The starting design was a 65-residue minibinder directed at a bacterial WGR domain-containing protein.

Target sequence: MIKLYRKNSDGIEYWETWENKGEHTIHWGRAGDRGKSETVRGSFFRSAEKAVAAQIAEKKKEGFQEINDLETLMIEYAVEGMGSTADLDKRHRLEERMNETLGWTGLGNCDGGSIGSGTMEVCCFVVDFDIAAKAVSADLAGTEFANFTRIYREE

Starting binder sequence: GSREDPITLEIGNEYRVEVFLDDDLVPVIEVWPKNEDVERTEPLMRRLEKRAPRAIRRLRRAAAA

Backbone model:
Amino acid sequence: MIKLYRKNSDGIEYWETWENKGEHTIHWGRAGDRGKSETVRGSFFRSAEKAVAAQIAEKKKEGFQEINDLETLMIEYAVEGMGSTADLDKRHRLEERMNETLGWTGLGNCDGGSIGSGTMEVCCFVVDFDIAAKAVSADLAGTEFANFTRIYREE
Amino acid sequence: GSREDPITLEIGNEYRVEVFLDDDLVPVIEVWPKNEDVERTEPLMRRLEKRAPRAIRRLRRAAAA
Repeated sequence: MIKLYRKNSDGIEYWETWENKGEHTIHWGRAGDRGKSETVRGSFFRSAEKAVAAQIAEKKKEGFQEINDLETLMIEYAVEGMGSTADLDKRHRLEERMNETLGWTGLGNCDGGSIGSGTMEVCCFVVDFDIAAKAVSADLAGTEFANFTRIYREE
Repeated sequence: GSREDPITLEIGNEYRVEVFLDDDLVPVIEVWPKNEDVERTEPLMRRLEKRAPRAIRRLRRAAAA
């Protein structure tokens, strides 16, 4: 899997590719938007892998690059003590939701969470905290996850 | 936060981690792979290094109260 980004005055563009069971997918858009997907097919003269490699090279020439120092976005909830099984189940559902939302909007991914000492948290790695915080807040509004105590950037 | 009342972390689907303070208030981190196929790689270890300091600060803050 390769994820490339280009920053400009209006925001961040993403372009990513992955392979699953021999099928190559390209997904692109503006960070925070779900974007577009396309399947890369090989031809008689060039494999799908070589076609993807050529597109990667073209994107890098266009100024797209990898980002290696993602920001950490935390979503925090209050629990009693070590939390209940219901709290843990809710955290796991939130982790799945964030992985889907952040992944399909080019913003990042969820990397699990924690529970204990009166707090439950979900940890996400994102390309831009401000864009991601807005997207997360909007996604969680009106759901069982709306009762977070804060969304914050971890140092 | 003692061994009996730790902060429990999950790092992706790869690790379960327990963080607590021992009797001398020294942080202890115990890490278990969530399945037998999990390998200790530099990217996975870096994710742990990003998560553990937060848990330690939470434990120390609770112990000071």

The binder's first strand lay along a target strand, with backbone hydrogen bonds from binder Thr8, Glu10 and Gly12 to target Ile115, Gly113 and Asp111. Beside it, the binder's helix presented a row of arginines to a largely acidic surface that included target Asp111, Glu121 and Glu154.

All structures and binding effects described here came from computation, not experiment. Each mutant was built on and compared with the baseline, the best design up to that point.

## Mutant 1: R51V/R58H/L59Q

Binder Arg51 and Arg58 formed salt bridges with target Asp111 and Glu121, respectively, and both hydrogen-bonded to the target's backbone. Leu59 only grazed target Ser117. Predicted affinity decreased sharply, and the mutant could not be placed reliably on the target. Valine and histidine lack arginine's reach and dependable charge, a plausible cause, although the three effects could not be separated.

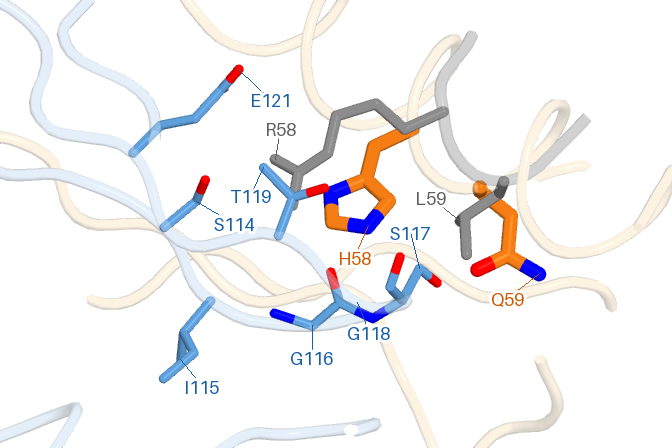
R58H and L59Q overlaid on the baseline pose near target Ser114, Ser117 and Glu121, with old side chains gray, new ones orange and target residues blue. Dashes in these pictures mark polar contacts in a single prediction; only those that persist from model to model count as bonds in the text.

## Mutant 2: P6F/R47H/K50Y/R58I

Binder Pro6 brushed target Met82, Ile115 and Gly116. On the helix, Arg47 paired with target Asp111, Lys50 rested against Phe125, and Arg58 bonded to Ser114, Gly116, Thr119 and Glu121. Predicted binding was much weaker, with no trustworthy binding mode. Removing three positive charges opposite an acidic surface may have been responsible.

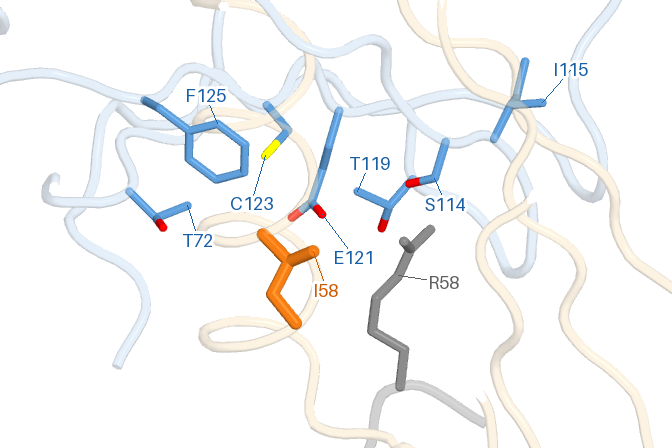
R58I superimposed on the baseline pose, with target Ser114, Thr119 and Glu121.

## Mutant 3: E10D/R51K/R54K/R57V

Binder Glu10 engaged target Arg91 and His92, while Arg51 paired with Asp111, Arg54 with Glu76 and Glu121, and Arg57 with Glu154. A large decrease in predicted affinity followed, and the complex was too uncertain to interpret. Three substitutions preserved charge, which suggested that side-chain length and hydrogen-bond geometry also mattered, though R57V could have contributed.

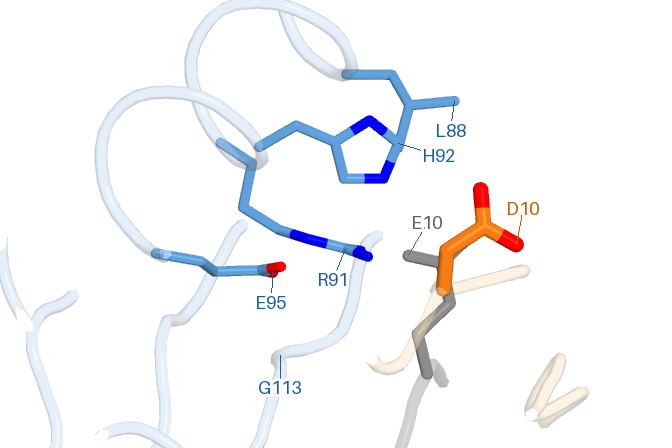
E10D laid onto the baseline pose beside target Arg91, His92 and Glu95.

## Mutant 4: L9I

Leu9, in the binder's first strand, lay against target Ser114. Predicted affinity increased greatly, and this mutant became the baseline.

Ile9 kept the same contact. Elsewhere, binder Lys50 left target Phe125 for Glu154 and Glu155, hydrogen-bonding to the Glu154 backbone, and Arg51 lost its bond to Gly113. The contacts at position 9 did not explain the gain. Isoleucine branches at its beta carbon and favors strands, so it may have steadied the edge that paired with the target.

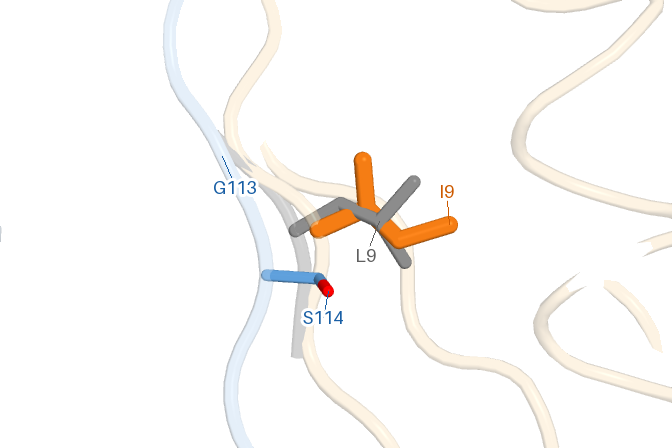
L9I next to target Gly113 and Ser114.

## Mutant 5: D5W/R47F/K50Q

Binder Asp5 touched target Met82, Arg47 formed a salt bridge with Asp111, and Lys50 met Glu154 and Glu155. The mutant was predicted to bind far more weakly and had no dependable pose. Phenylalanine and glutamine cannot offer a positive charge to these acidic residues, though the bulky tryptophan might also have interfered.

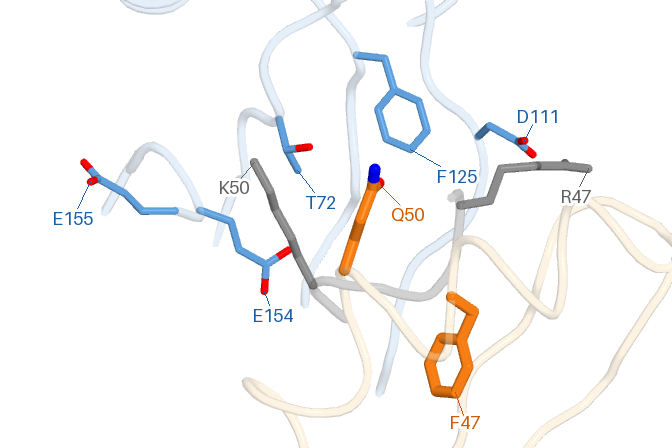
K50Q and R47F with target Asp111, Phe125, Glu154 and Glu155.

## Mutant 6: D5Y/E10D/R58N

Binder Asp5 sat against target Met82, Glu10 bonded to Arg91 and His92, and Arg58 linked Ser114, Gly116, Thr119 and Glu121. Predicted affinity decreased steeply.

Tyr5 still touched Met82. Asp10 kept the Arg91 salt bridge and the backbone pairing but lost His92, while Asn58 made only a backbone hydrogen bond to Ser117. Binder Lys50 also lost its contacts. The shorter side chains at 10 and 58 apparently could not span the original distances, although neither was tested alone.

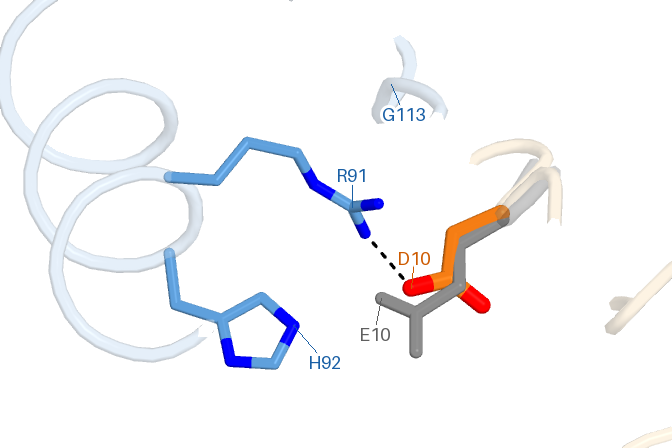
E10D with target Arg91, His92 and Gly113.

## Mutant 7: R46I

Arg46, on the binder's helix, had no lasting contact with the target. With isoleucine there, predicted binding was much weaker and no reliable complex emerged. Interface contacts did not account for this. The arginine may have supported the binder's own fold or its charge complementarity with the target.

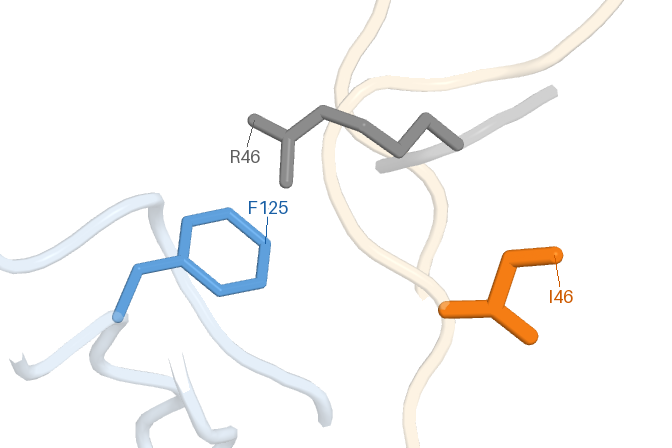
R46I overlaid on the baseline pose near target Phe125.

## Mutant 8: I7M/I9N/K50H

Binder Ile7 lay over target Gly116 and Ser117, Ile9 met Ser114, and Lys50 contacted Glu154 and Glu155. The decrease in predicted affinity was large, and the binder's position became uncertain. Replacing two strand-favoring isoleucines, one with the poor strand former asparagine, could have loosened the pairing edge. K50H may have added to the loss.

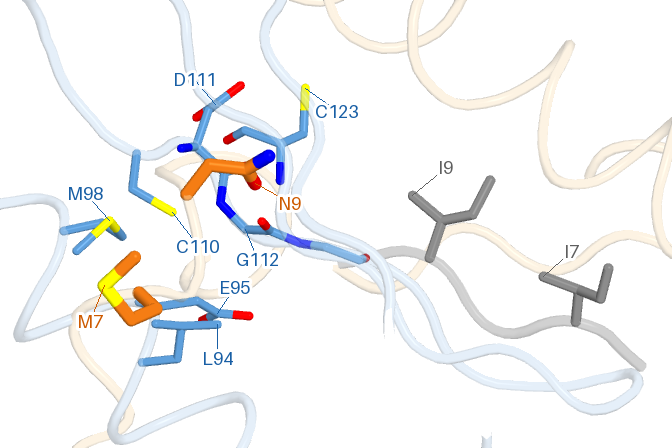
I7M and I9N superimposed on the baseline pose, with target Leu94, Met98 and Cys110 to Gly113.

## Mutant 9: E10R

Binder Glu10 formed a salt bridge with target Arg91 and a hydrogen bond with His92, but also lay near the like-charged Glu95. Reversing its charge made predicted binding far weaker and left no credible pose. Any attraction to Glu95 was probably outweighed by placing arginine opposite Arg91.

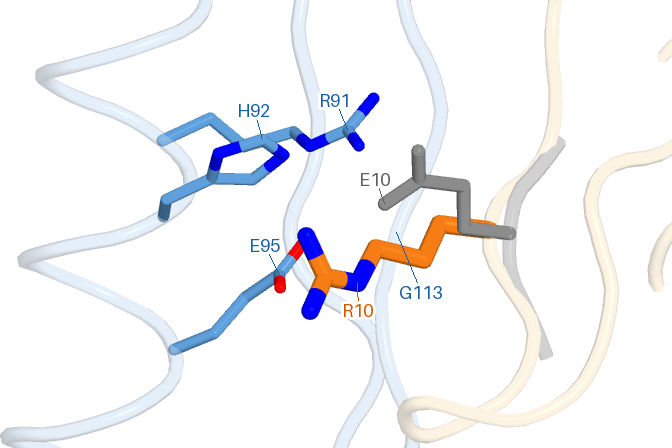
E10R among target Arg91, His92 and Glu95.

## Mutant 10: R51S

Binder Arg51 bonded to both the side chain and backbone of target Asp111 and leaned against Cys123. Predicted affinity decreased dramatically, with no well-defined placement. Serine was presumably too short to supply either the hydrogen bonding or the packing.

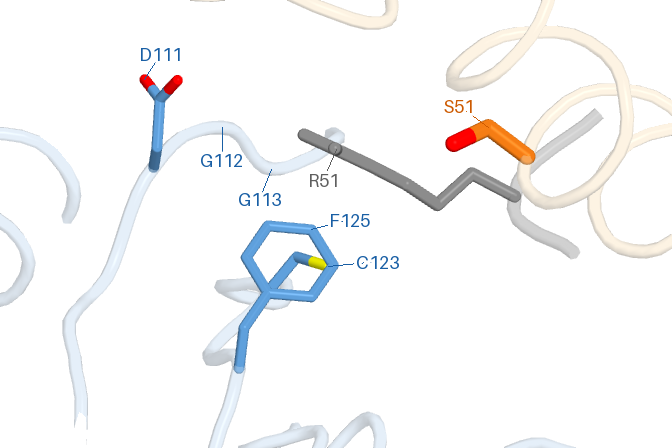
R51S with target Asp111, Gly113 and Cys123.

## Mutant 11: K50L/R57Y/L59W/A62W

Binder Lys50 and Arg57 both engaged target Glu154, while Leu59 and Ala62 only skimmed Ser117. Much weaker binding was predicted, and the arrangement of the two proteins was unresolved. Exchanging two charges for uncharged groups and adding two tryptophans beside a small polar residue may have suited this surface poorly.

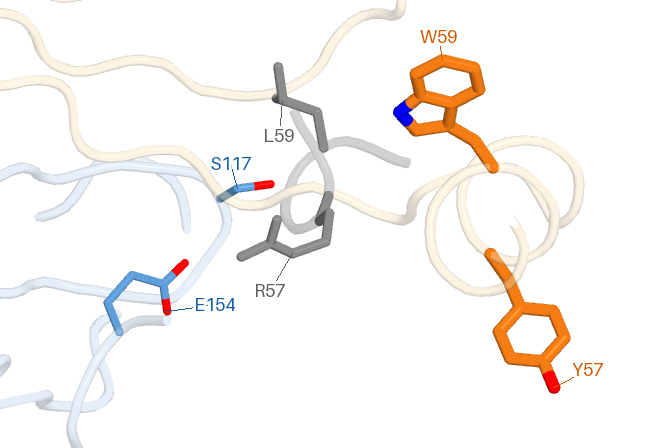
R57Y and L59W laid onto the baseline pose near target Ser117 and Glu154.

## Mutant 12: G1S/D5H/T8L/L25G

Binder Asp5 touched target Met82, and Thr8 paired through its backbone with Ile115. Gly1 and Leu25 made no regular target contact. Predicted binding was stronger, and all four substitutions entered the baseline.

His5 stayed against Met82, and Leu8 kept the backbone bond while adding its own contact with Met82. Leucine is a good hydrophobic partner for methionine, offering a possible explanation, but no mutant isolated its contribution.

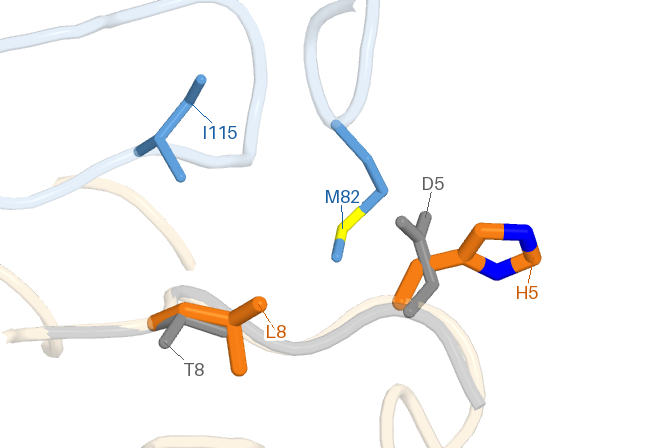
T8L and D5H with target Met82 and Ile115.

## Mutant 13: E18A

Glu18, in the binder's second strand, did not engage the target. Predicted affinity was essentially unchanged, and the baseline was retained. Ala18 made no contact either, consistent with a tolerant position outside the interface.

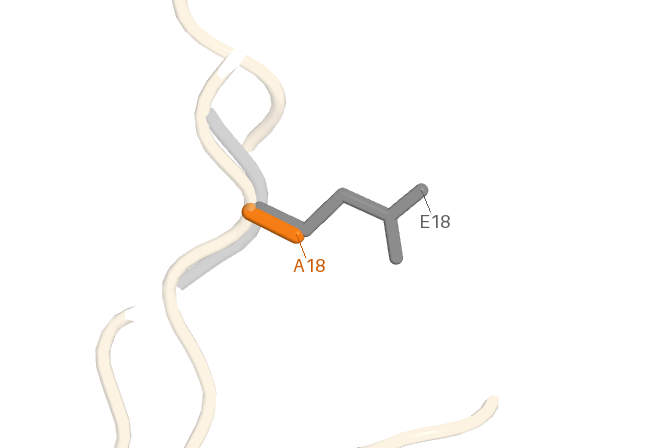
E18A, with no target residue close enough to be drawn.

## Mutant 14: I7Q/L8Y/I9T/K50N

Binder Ile7 covered target Gly116 and Ser117, Leu8 met Met82 and Ile115, Ile9 touched Ser114, and Lys50 reached Glu154 and Glu155. Predicted affinity decreased markedly, and no convincing complex was found. Threonine preserved beta branching at position 9, but the strand as a whole became more polar, which may have weakened its packing. The loss of Lys50 was another possible cause.

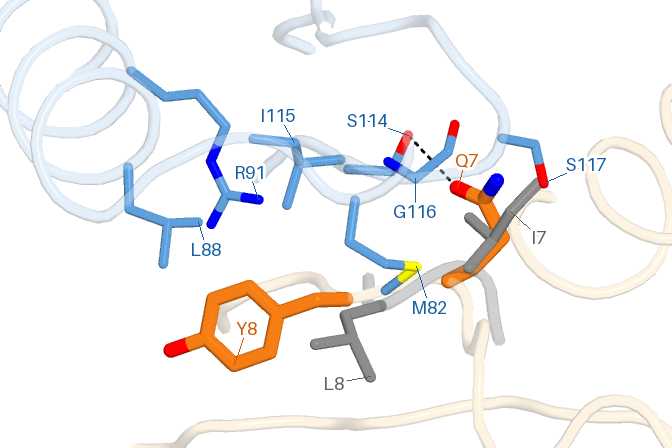
L8Y and I7Q near target Met82, Arg91 and Ser114 to Ser117.

## Mutant 15: K50M

Binder Lys50 hydrogen-bonded to the backbone of target Glu154 and lay against Glu154 and Glu155. Predicted binding was weaker, so the substitution was dropped. Met50 lost those contacts and merely brushed target Thr72. Methionine has similar length but no charged amine, suggesting that the lysine's tip was useful near these glutamates.

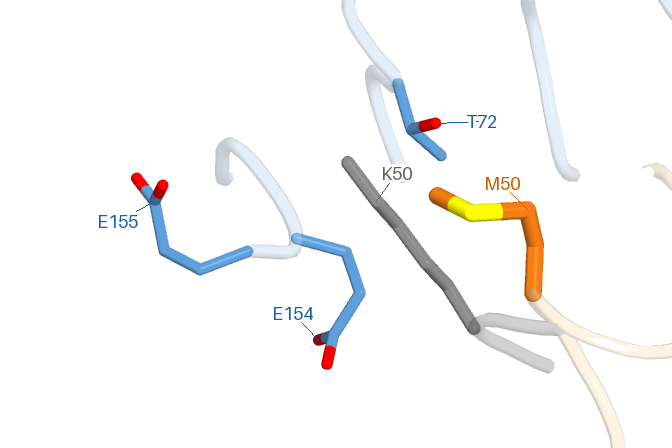
K50M with target Thr72, Glu154 and Glu155.

## Mutant 16: E39V

Glu39 sat in a binder loop without a persistent target contact. Predicted binding stayed about the same, leaving the baseline in place. Val39 also stayed clear of the target, which probably explained the indifference.

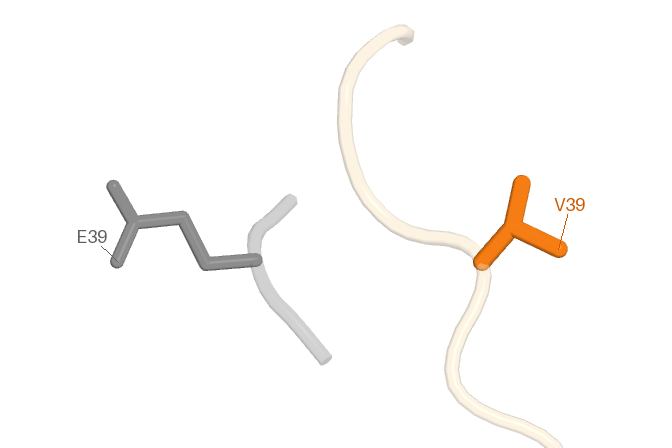
E39V with the previous binder overlaid on the new pose and no target residue near enough to show.

## Mutant 17: Y15L

Tyr15, in the binder's second strand, had no sustained contact with the target. There was no appreciable change in predicted affinity, and the baseline stood.

Leu15 made no contact, but other binder residues shifted. Arg51 traded its salt bridge with target Asp111 for packing and a hydrogen bond to the Gly113 backbone. Lys50 lost its packing against Glu154 and Glu155, and Glu14 approached the like-charged Asp111. These changes may have roughly cancelled.

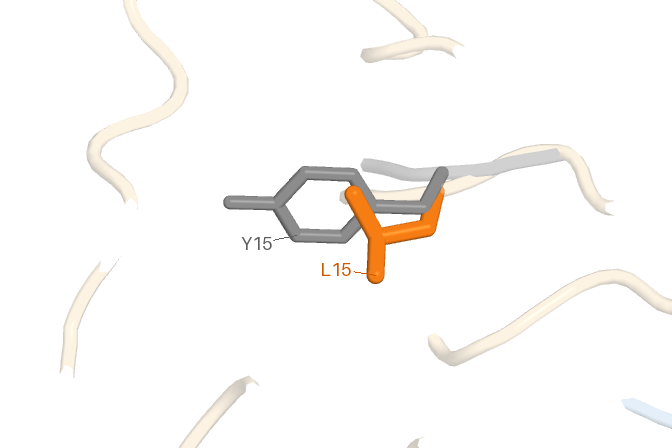
Y15L, with no target residue within drawing range.

## Mutant 18: R51M

Binder Arg51 still bonded to target Asp111 and rested against Cys123. Predicted affinity decreased severely, and the mutant had no reliable pose. Methionine is long enough to offer packing but cannot donate side-chain hydrogen bonds. Together with R51S, this pointed to a need for both reach and a charged, hydrogen-bonding tip.

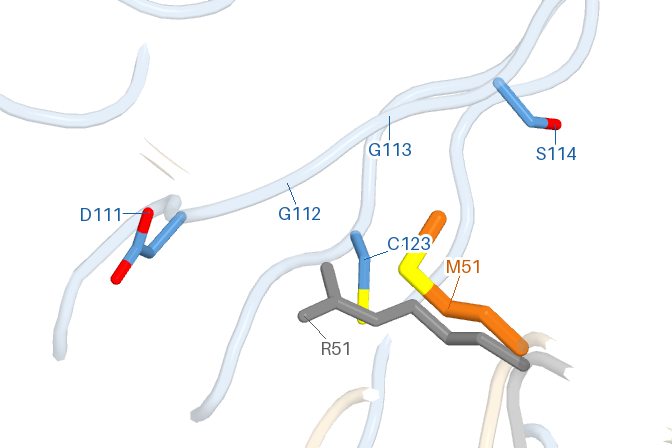
R51M beside target Asp111, Gly113 and Cys123.

## Mutant 19: Y15L/E18A/R54S

Binder Tyr15 and Ala18's predecessor, Glu18, lay outside the interface. Arg54 formed salt bridges with target Glu76 and Glu121, hydrogen-bonded to Tyr152 and touched Glu154, but sat near the like-charged Arg150. Predicted affinity increased, and the three substitutions were kept.

Ser54 hydrogen-bonded to Glu121 and Tyr152. Binder Arg51 regained its contact with target Gly113 and Arg58 added packing against Glu121, while Gly12 lost a hydrogen bond to Asp111 and Lys50 lost its packing. Y15L and E18A had each been neutral alone, making R54S the likeliest contributor, though a combined effect remained possible. Serine may have relieved repulsion from Arg150 while still satisfying the polar neighbors.

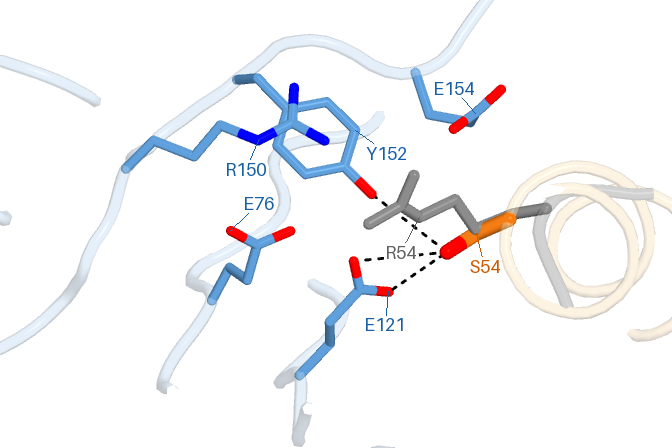
R54S among target Glu76, Glu121, Arg150, Tyr152 and Glu154.

## The resulting design

Mutant 19 was the best design overall, carrying G1S/D5H/T8L/L9I/Y15L/E18A/L25G/R54S. Its interface was modelled with confidence, and its predicted binding was far stronger than that of the starting design.

Final binder sequence: SSREHPILIEIGNELRVAVFLDDDGVPVIEVWPKNEDVERTEPLMRRLEKRAPSAIRRLRRAAAA

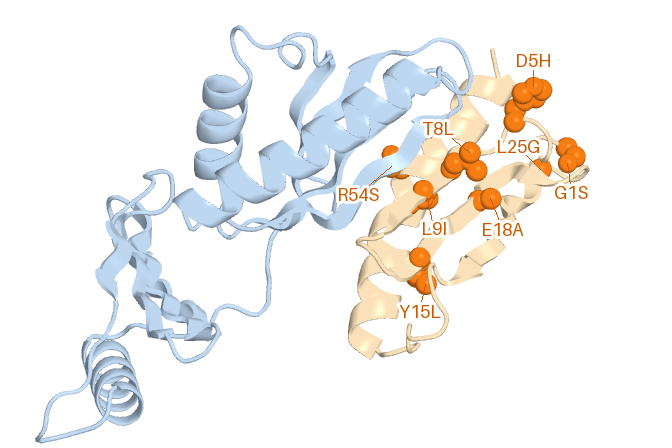
The final complex, with the target pale blue, the binder pale orange and side chains that differ from the start shown as orange spheres.

The predictions favored a binder strand paired with the target's Asp111 to Ile115 segment. The best designs had hydrophobic side chains at binder positions 7 to 9, with isoleucine clearly preferred to leucine at 9 and Leu8 against target Met82. Position 10 favored glutamate, which had the charge for target Arg91 and the length to reach His92.

On the binder's helix, the predictions favored arginine at 51, bonding to the target backbone at Asp111 and Gly113. They also supported keeping Arg58 for target Ser114, Thr119 and Glu121, Arg47 for Asp111 and Arg57 for Glu154, although these three were changed only in combinations. Lysine was preferred to methionine at 50, while position 54, near target Arg150, suited a small hydrogen-bonding residue.

The changes to avoid, by these predictions, were a positive charge at binder position 10, shorter or uncharged replacements for Arg51 and Arg58, and hydrophobic residues in place of the helix's positive charges. That included Arg46, which mattered despite having no steady partner on the target.